# Side-chain variation in an antibody Fv designed against Cas2

The CRISPR-associated endonuclease Cas2 works with Cas1 to acquire new spacers in prokaryotic adaptive immunity. The site considered here is largely helical. It combines a stretch rich in arginine and lysine with hydrophobic side chains and a loop aspartate. The binder is an antibody Fv, made of heavy and light variable domains. All structures, and all judgements of stronger, weaker or unchanged binding, are computed rather than measured.

Target sequence: MSFIIIFDIPRNLSLVALRVNRTLKRIGANKIQHSAWRCKDLNALISIANFIKQHGGKASILEEKFVF

Starting design: VH: QITLKESGPTLVKPTQTLTLTCTFSGFSLSTGLIELSWIRQPPGKALEWLALIFNTGIKLNNPSLKSRLTVTKDTSKNQVVLTMTNMDPVDTATYYCARGTMEPENEYWGQGTLVTVSS VL: DIQMTQSPSSLSTSVGDRVTITCRASQGIELSLAWYQQKPGKAPKLLIYEASTLASGVASRFSGSGSGTDFTFTISSLQPEDVATYFCQQDDTKTITFGQGTKLEIK

Structure prediction before any mutation:
């Protein structure tokens, strides 16, 4: 089962965005699009989403279901 | 207060397997995103990263050593364990464990333990 | 594999002087560089991460700058307690690599 994190980090928080991108790569997440990544590790994604929110960004985690 | 301490044998013979334990306190592996790293330093030389493990179980290994390394965690004991096979005198070093989060990484270090590989 | 080259390998200067140490990465690493201080017999201490962010509790005389491949660590006014070896570290998300270190002494 895979999950998708979607996030919006304001441009003035570029260090937060760099840290989030580095962490996503490190845990083996797969980039789908800008600010959207797939990962099987829900707990890691929750931690990343919380980090984003704590620094003033927005994040959501979705369960991936393939419909086509 | 966050503390980490490395423990295990200080003398290992060539070809033997080294097992080191990092025991920590002041934090838990049950929440957040935390990484524990193993790093070594041969006497008088540069630091060399060996491996890390996230509290979620995801692992990364130094590619040059990956066939020799195993890292595991025990959340209930507050421990992370490094196993390194086929030890050689060139592996003589001080071995450290370090803890980090998403910001910053490797902020807290143990005192280190010297492991000598000799006949 | 990313190689880190530090300059100089050793440095001897006076209390109050400005100290500059450089680190060059063999490939671009954006801002993913940290600086550590290590005193004899002690574990490394994190001073700076993300190229320029001071770690908690670290004195303001320490600073870092740079991006991409070229990075600089500065002590604005050397103090006696700053005698140590300084290391840079990169983290490109796949590997972690340290520079060879710069030994700082007071003459």
């Amino acid at each position: 089962m895979s999950f998708i994190i979607i996030f919006d980090i304001p441009r003035n928080l570029s260090l937060v965005a760099l840290r989030v991108n580095r962490t996503l790569k490190r845990i083996g997440a797969n980039k789908i699009q800008h600010s959207a990544w797939r990962c099987k590790d829900l707990n890691a994604l929750i931690s990343i989403a919380n980090f984003i929110k704590q620094h003033g960004g927005k994040a959501s985690i979705l369960e991936e279901k393939f419909v086509f | 207060q966050i503390t980490l301490k490395e423990s295990g044998p200080t003398l290992v013979k060539p070809t033997q397997t080294l097992t080191l334990t990092c025991t920590f306190s002041g934090f838990s592996l049950s929440t957040g995103l935390i990484e524990l790293s193993w790093i070594r330093q041969p006497p008088g030389k540069a630091l060399e990263w060996l491996a890390l493990i996230f509290n979620t179980g995801i692992k990364l290994n130094n590619p040059s050593l990956k066939s020799r390394l195993t890292v595991t965690k025990d959340t209930s004991k507050n421990q992370v364990v490094l196993t390194m096979t086929n030890m050689d005198p060139v592996d003589t070093a001080t071995y450290y464990c370090a803890r980090g989060t998403m910001e910053p990484e490797n902020e807290y270090w143990g005192q280190g333990t010297l492991v000598t590989v000799s006949s | 594999d990313i190689q880190m080259t530090q300059s100089p390998s050793s440095l001897s200067t006076s209390v109050g002087d400005r100290v500059t140490i450089t680190c060059r990465a063999s490939q671009g690493i954006e801002l993913s560089l940290a600086w550590y201080q290590q005193k004899p017999g002690k574990a490394p201490k994190l001073l700076i991460y993300e190229a320029s962010t001071l770690a908690s509790g670290v004195a303001s005389r320490f600073s870092g700058s740079g991006s991409g491949t070229d990075f600089t660590f500065t002590i604005s006014s050397l103090q006696p307690e700053d005698v140590a070896t300084y290391f840079c570290q990169q983290d490109d998300t796949k590997t972690i690599t340290f520079g060879q270190g710069t030994k700082l002494e007071i003459k």

Binder residues carry the prefix H: or L: for the heavy or light chain, and unprefixed residues belong to Cas2. Numbering is sequential along each chain and follows no antibody convention. Each step mutates the best design so far, called the reference, and is compared with it.

## 1. H:E35→S

In the starting design, H:E35 of CDR-H1 forms a salt bridge with R26. The binder carrying serine here is predicted to match the reference in binding Cas2, and the mutation is not kept.

The short, neutral serine makes no stable contact with the target. H:L33 also loses its packing against A44, as do L:S32 and L:T93 against R22. The salt bridge may be dispensable because R26 has other acidic partners in H:E105 and L:D91.

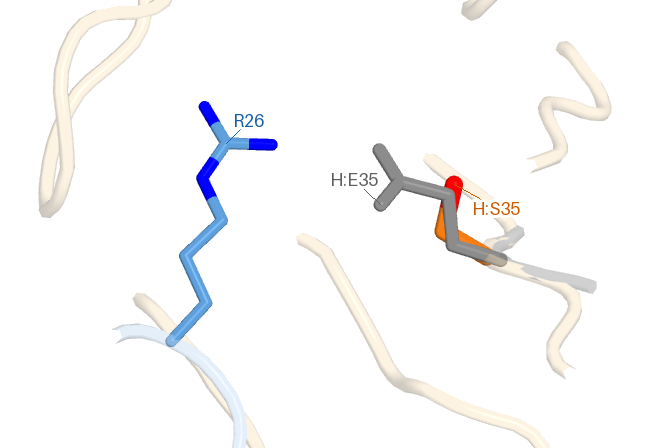
H:E35→S beside R26, with the old side chain in gray, the new one in orange and the target in blue. Dashes in these pictures mark polar contacts in a single prediction; the text counts only contacts that most of the models share.

## 2. H:E103→A

H:E103, in CDR-H3, lies against F51 and hydrogen-bonds to H55. As modelled, the alanine variant probably binds about as strongly, so the reference stands.

Alanine gives up both contacts and rests against R19. The H:E105 salt bridge to R26 disappears, along with the packing of L:S32 and L:T93 against R22. The glutamate's contacts appear either to contribute little or to be offset by the new one.

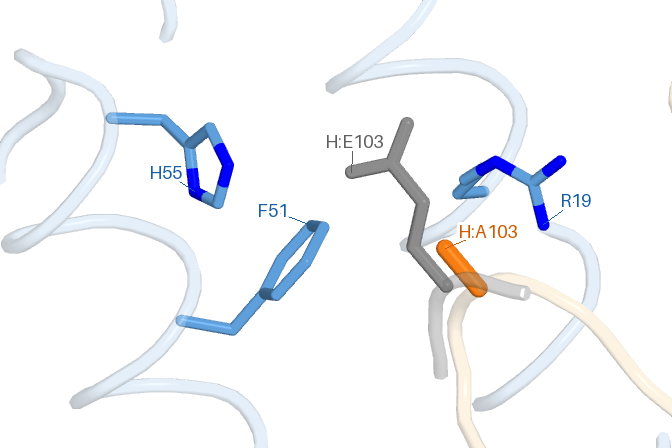
H:E103→A with target residues R19, F51 and H55.

## 3. L:L31→M

L:L31, in CDR-L1, makes a hydrophobic contact with L18. Scoring the methionine variant suggests essentially unchanged predicted binding, and leucine stays.

Methionine covers L18 too, while H:E105 again loses its salt bridge to R26. This patch seems equally content with a branched or an unbranched nonpolar side chain of similar size.

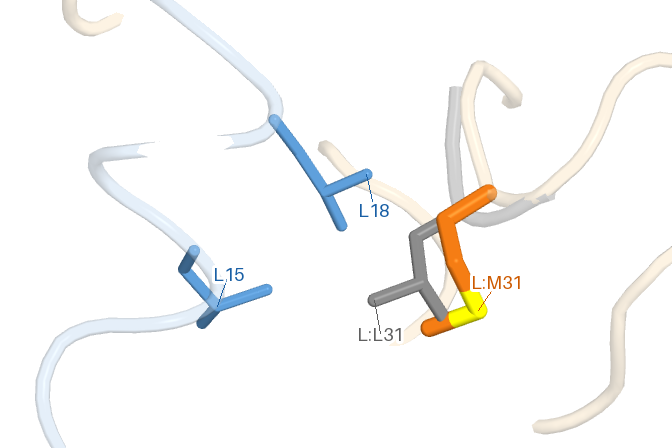
L:L31→M with target residues L15 and L18.

## 4. H:F54→W

The ring of H:F54, in CDR-H2, sits against R26 and I27. In simulations of the complex, the tryptophan variant is predicted to bind less favorably than the reference, and it is set aside.

Tryptophan reaches the same residues, but its surroundings change. H:T56 loses both its hydrogen bond and its packing with D41, and H:L33 moves from A44 to S47. The larger indole probably fits only at the expense of these neighbors.

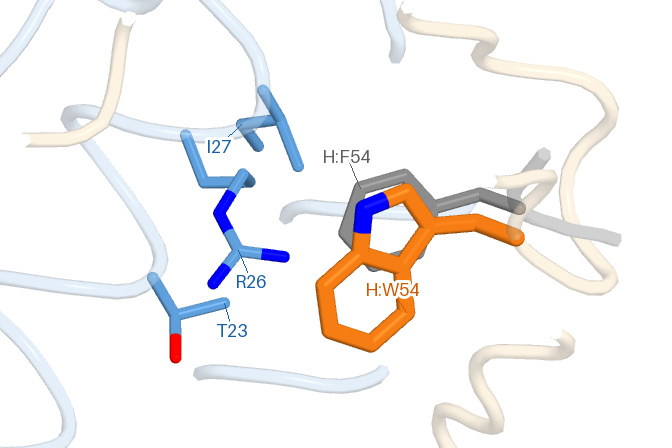
H:F54→W with target residues T23, R26 and I27.

## 5. L:I96→T

L:I96, in CDR-L3, only grazes R26. With threonine in its place, the binder is predicted to outperform the reference, and it becomes the new reference.

Threonine has no persistent target contact. The salt bridges from H:E105 and L:D91 to R26 are lost, as is the packing of L:T93 against R22, so the contacts do not explain the gain. One possibility is that a smaller, polar side chain is easier to accommodate beside a charged arginine.

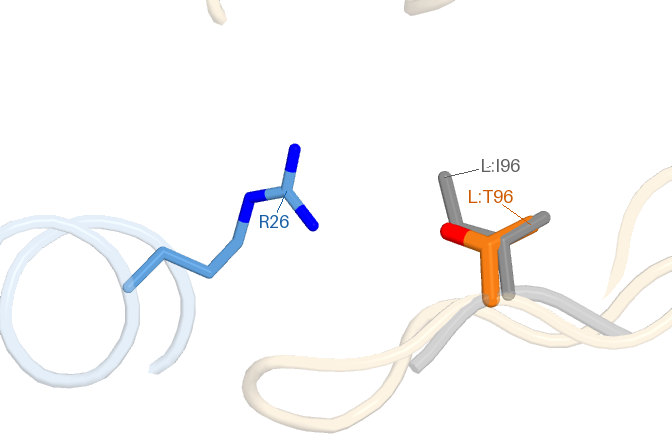
L:I96→T with target residue R26.

## 6. L:S32→N

In the current reference, L:S32 of CDR-L1 makes only marginal contact with R22. The asparagine variant is expected to bind more strongly and is carried forward.

Asparagine settles against R22 with no contact changes elsewhere. Its extra length plausibly closes a gap, while its amide remains compatible with the polar surroundings of the arginine.

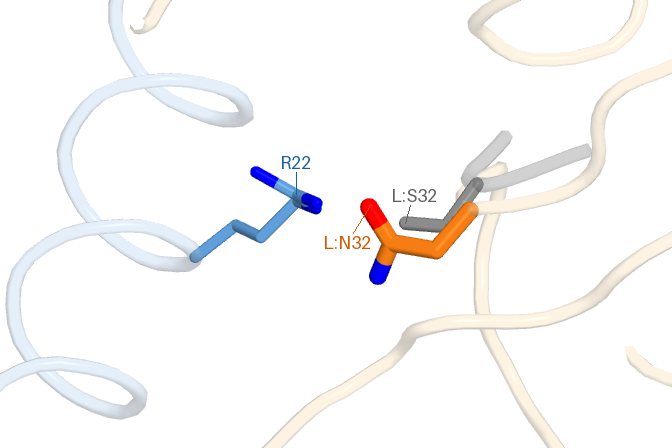
L:S32→N with target residue R22.

## 7. L:E30→D

L:E30, also in CDR-L1, leans on L18. The computed result for aspartate suggests much the same binding, and glutamate is retained.

Aspartate keeps the charge but is a methylene shorter and scarcely reaches L18. That packing therefore seems to be a minor contribution.

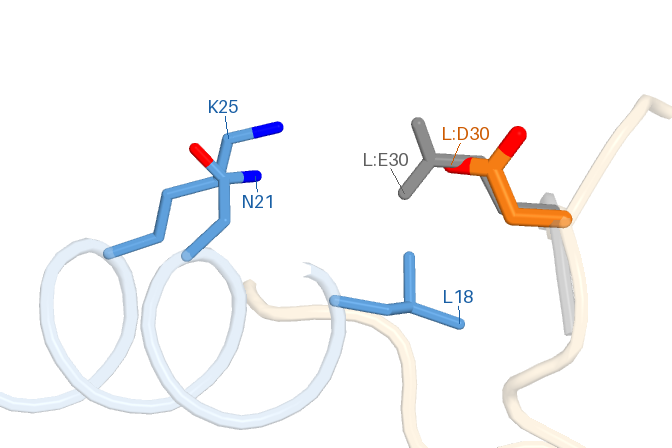
L:E30→D with target residues L18, N21 and K25.

## 8. H:L33→V

H:L33, in CDR-H1, fits against the small side chain of A44. In the modelled complex, the valine variant binds far less favorably than the reference and is discarded.

Valine contacts S47 instead of A44, and H:T56 loses its packing with N43. A new salt bridge from H:E35 to R22 and new contacts from L:E50 to L15 and L18 fail to compensate. Shorter and branched close to the backbone, valine probably cannot fill the space that leucine occupies, and the distant changes suggest that the Fv sits differently as a result.

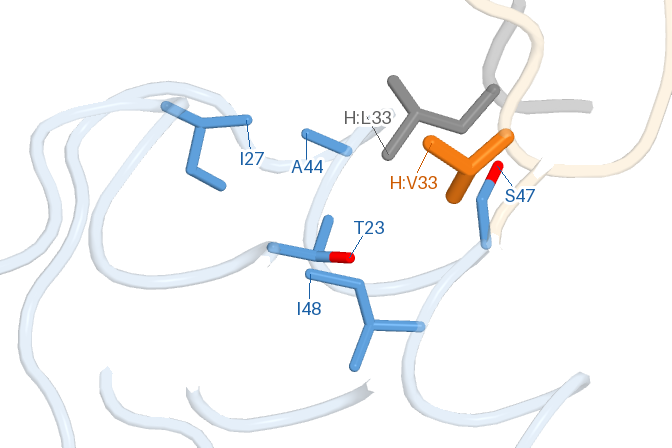
H:L33→V with target residues T23, I27, A44, S47 and I48.

## 9. H:G32→D

The adjacent H:G32 forms a backbone hydrogen bond with S47. The binder carrying aspartate is predicted to equal the reference, which remains in place.

Aspartate only brushes S47, but H:T31 now makes a backbone hydrogen bond to it, while H:F54 loses its packing against R26. The transfer of the bond to a neighbor may account for the tolerance.

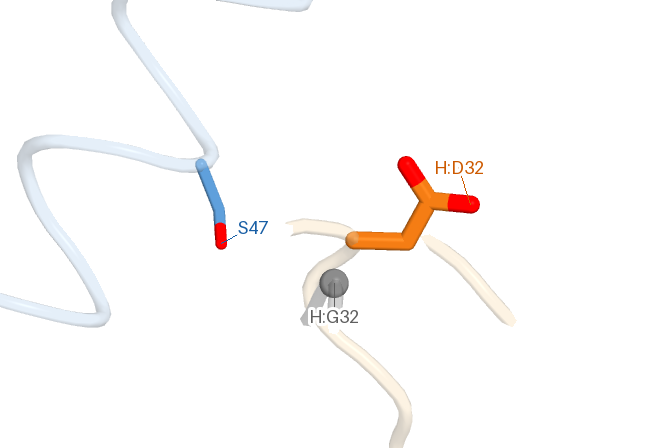
H:G32→D with target residue S47.

## 10. H:T56→N

H:T56, in CDR-H2, hydrogen-bonds to D41 and nestles among D41, N43 and A44. The asparagine variant is expected to bind less strongly and is not adopted.

Asparagine preserves both interactions with D41 but loses N43 and A44, and H:L33 also parts from A44. The hydrogen bond alone appears insufficient. Threonine likely suits this spot because it offers a hydroxyl and a compact packing surface together.

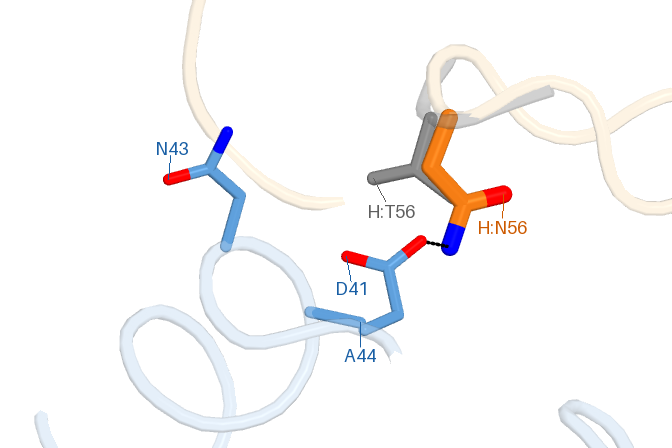
H:T56→N with target residues D41, N43 and A44.

## 11. H:E103→N

In this reference, H:E103 touches F51 without a hydrogen bond to H55. Scoring asparagine here suggests no appreciable change in predicted binding, and the reference is unaltered.

Asparagine maintains the F51 contact. Together with the alanine result in step 2, this implies that the position needs neither a negative charge nor a long side chain.

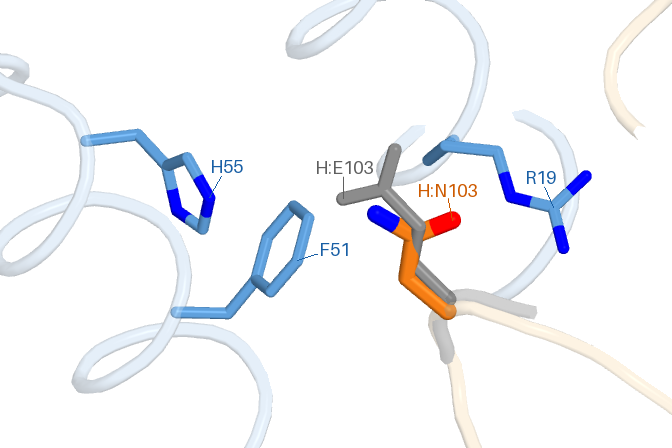
H:E103→N with target residues R19, F51 and H55.

## 12. H:L60→N + L:D92→N

H:L60, in CDR-H2, now has only a glancing contact with R26, and L:D92, in CDR-L3, has no consistent target partner. In simulations of the complex, the variant with asparagine at both positions is predicted to bind more favorably than the reference. Both mutations are carried forward.

H:N60 hydrogen-bonds to the backbone of R26, and L:N92 bonds to K25 through both backbone and side chain. Nearby, L:D91 gains packing against R22 and R26, and L:T96 gains a hydrogen bond to R26. The amides, which can both donate and accept hydrogen bonds, plausibly extend a polar network around the end of this helix. Neither mutation is tested alone, so the gain belongs to the pair.

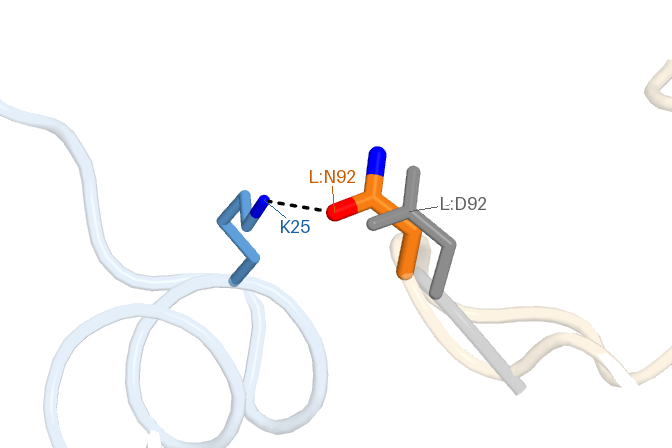
L:D92→N with target residue K25.

## 13. L:E30→D

The mutation of step 7 recurs in a background where L:E30 forms a salt bridge with K25. The binder carrying aspartate is predicted to match the reference, so glutamate stays.

The shorter side chain makes only faint contact with L18 and K25. The salt bridge seems to add little, as is common for ion pairs that must compete with water.

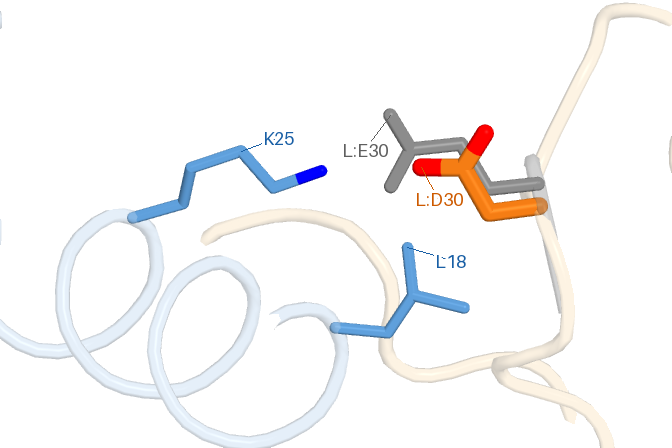
L:E30→D with target residues L18 and K25.

## 14. L:A55→K

L:A55, in CDR-L2, makes no sustained contact with Cas2. The lysine variant is expected to bind more strongly, and it becomes the reference.

Lysine does not engage the target either. Elsewhere, H:E103 regains its hydrogen bond to H55, H:P104 meets R19 and L:E30 returns to L18. R19 loses its hydrogen bond to the H:M102 backbone and its salt bridge with H:E105. The effect is presumably indirect, perhaps through an adjustment of CDR-H3, but these mixed changes offer no clear explanation.

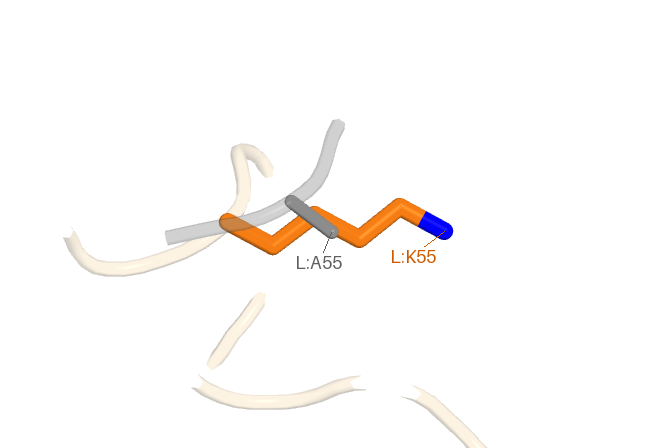
L:A55→K, with no target residue close enough to be drawn.

## 15. H:G32→N

H:G32 still holds its backbone hydrogen bond to S47. The computed result for asparagine suggests about the same binding, and glycine is kept.

Like aspartate in step 9, asparagine hardly touches S47. The position appears to accept a small polar side chain without profiting from it.

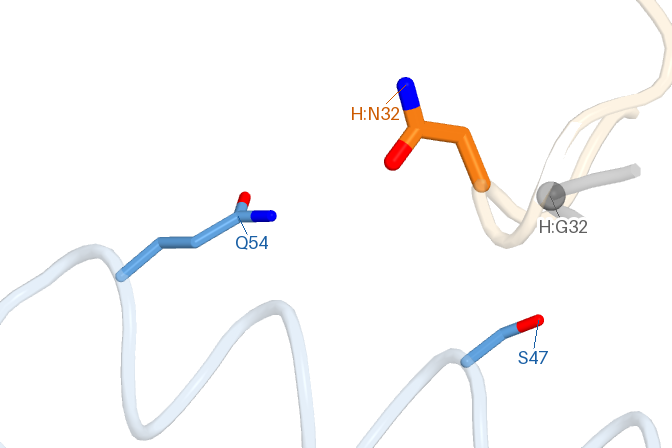
H:G32→N with target residues S47 and Q54.

## The final design and the preferences of the site

The best design overall is the reference established in step 14, carrying H:L60→N + L:S32→N + L:A55→K + L:D92→N + L:I96→T. It is predicted to bind far better than the starting design, and its interface is modelled with confidence.

Final design: VH: QITLKESGPTLVKPTQTLTLTCTFSGFSLSTGLIELSWIRQPPGKALEWLALIFNTGIKNNNPSLKSRLTVTKDTSKNQVVLTMTNMDPVDTATYYCARGTMEPENEYWGQGTLVTVSS VL: DIQMTQSPSSLSTSVGDRVTITCRASQGIELNLAWYQQKPGKAPKLLIYEASTLKSGVASRFSGSGSGTDFTFTISSLQPEDVATYFCQQDNTKTTTFGQGTKLEIK

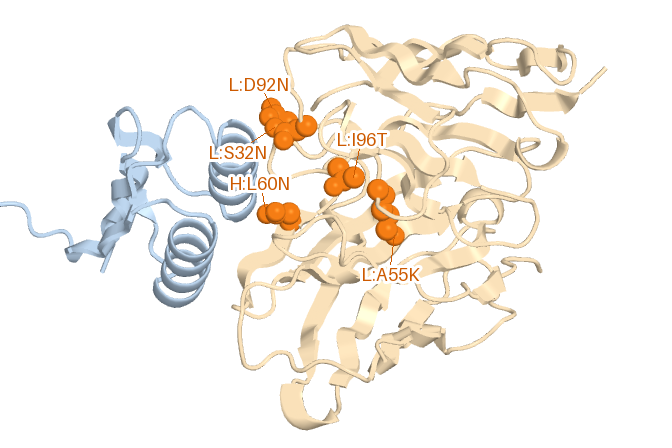
The whole final complex, with Cas2 in pale blue, the binder in pale orange and the side chains that differ from the start as orange spheres.

On the heavy chain, the predictions favor a close steric fit: leucine at H:33 against A44, phenylalanine at H:54 against R26 and I27, and threonine at H:56 among D41, N43 and A44. H:I58 and H:M102 add nonpolar packing, the latter across R19, V20, T23, I48 and F51, although neither is varied here.

Around R22, K25 and R26, the predictions favor neutral polar side chains: asparagine at L:32, threonine at L:96, and asparagines at H:60 and L:92 taken together. H:E35, L:E50 and L:D91 supply salt bridges to the target's arginines, yet individual ion pairs can be expendable, as the changes at H:35 and L:30 suggest. Leucine or methionine serves at L:31, H:32 and H:103 tolerate the substitutions tried, and lysine is favored at L:55 for reasons that remain unclear.

The changes to avoid, according to these predictions, are a bulkier ring at H:54, an amide in place of threonine at H:56 and, above all, shortening H:33 to valine. Each disturbs the packing around D41, N43 and A44, where this target appears least forgiving of a change in side-chain shape.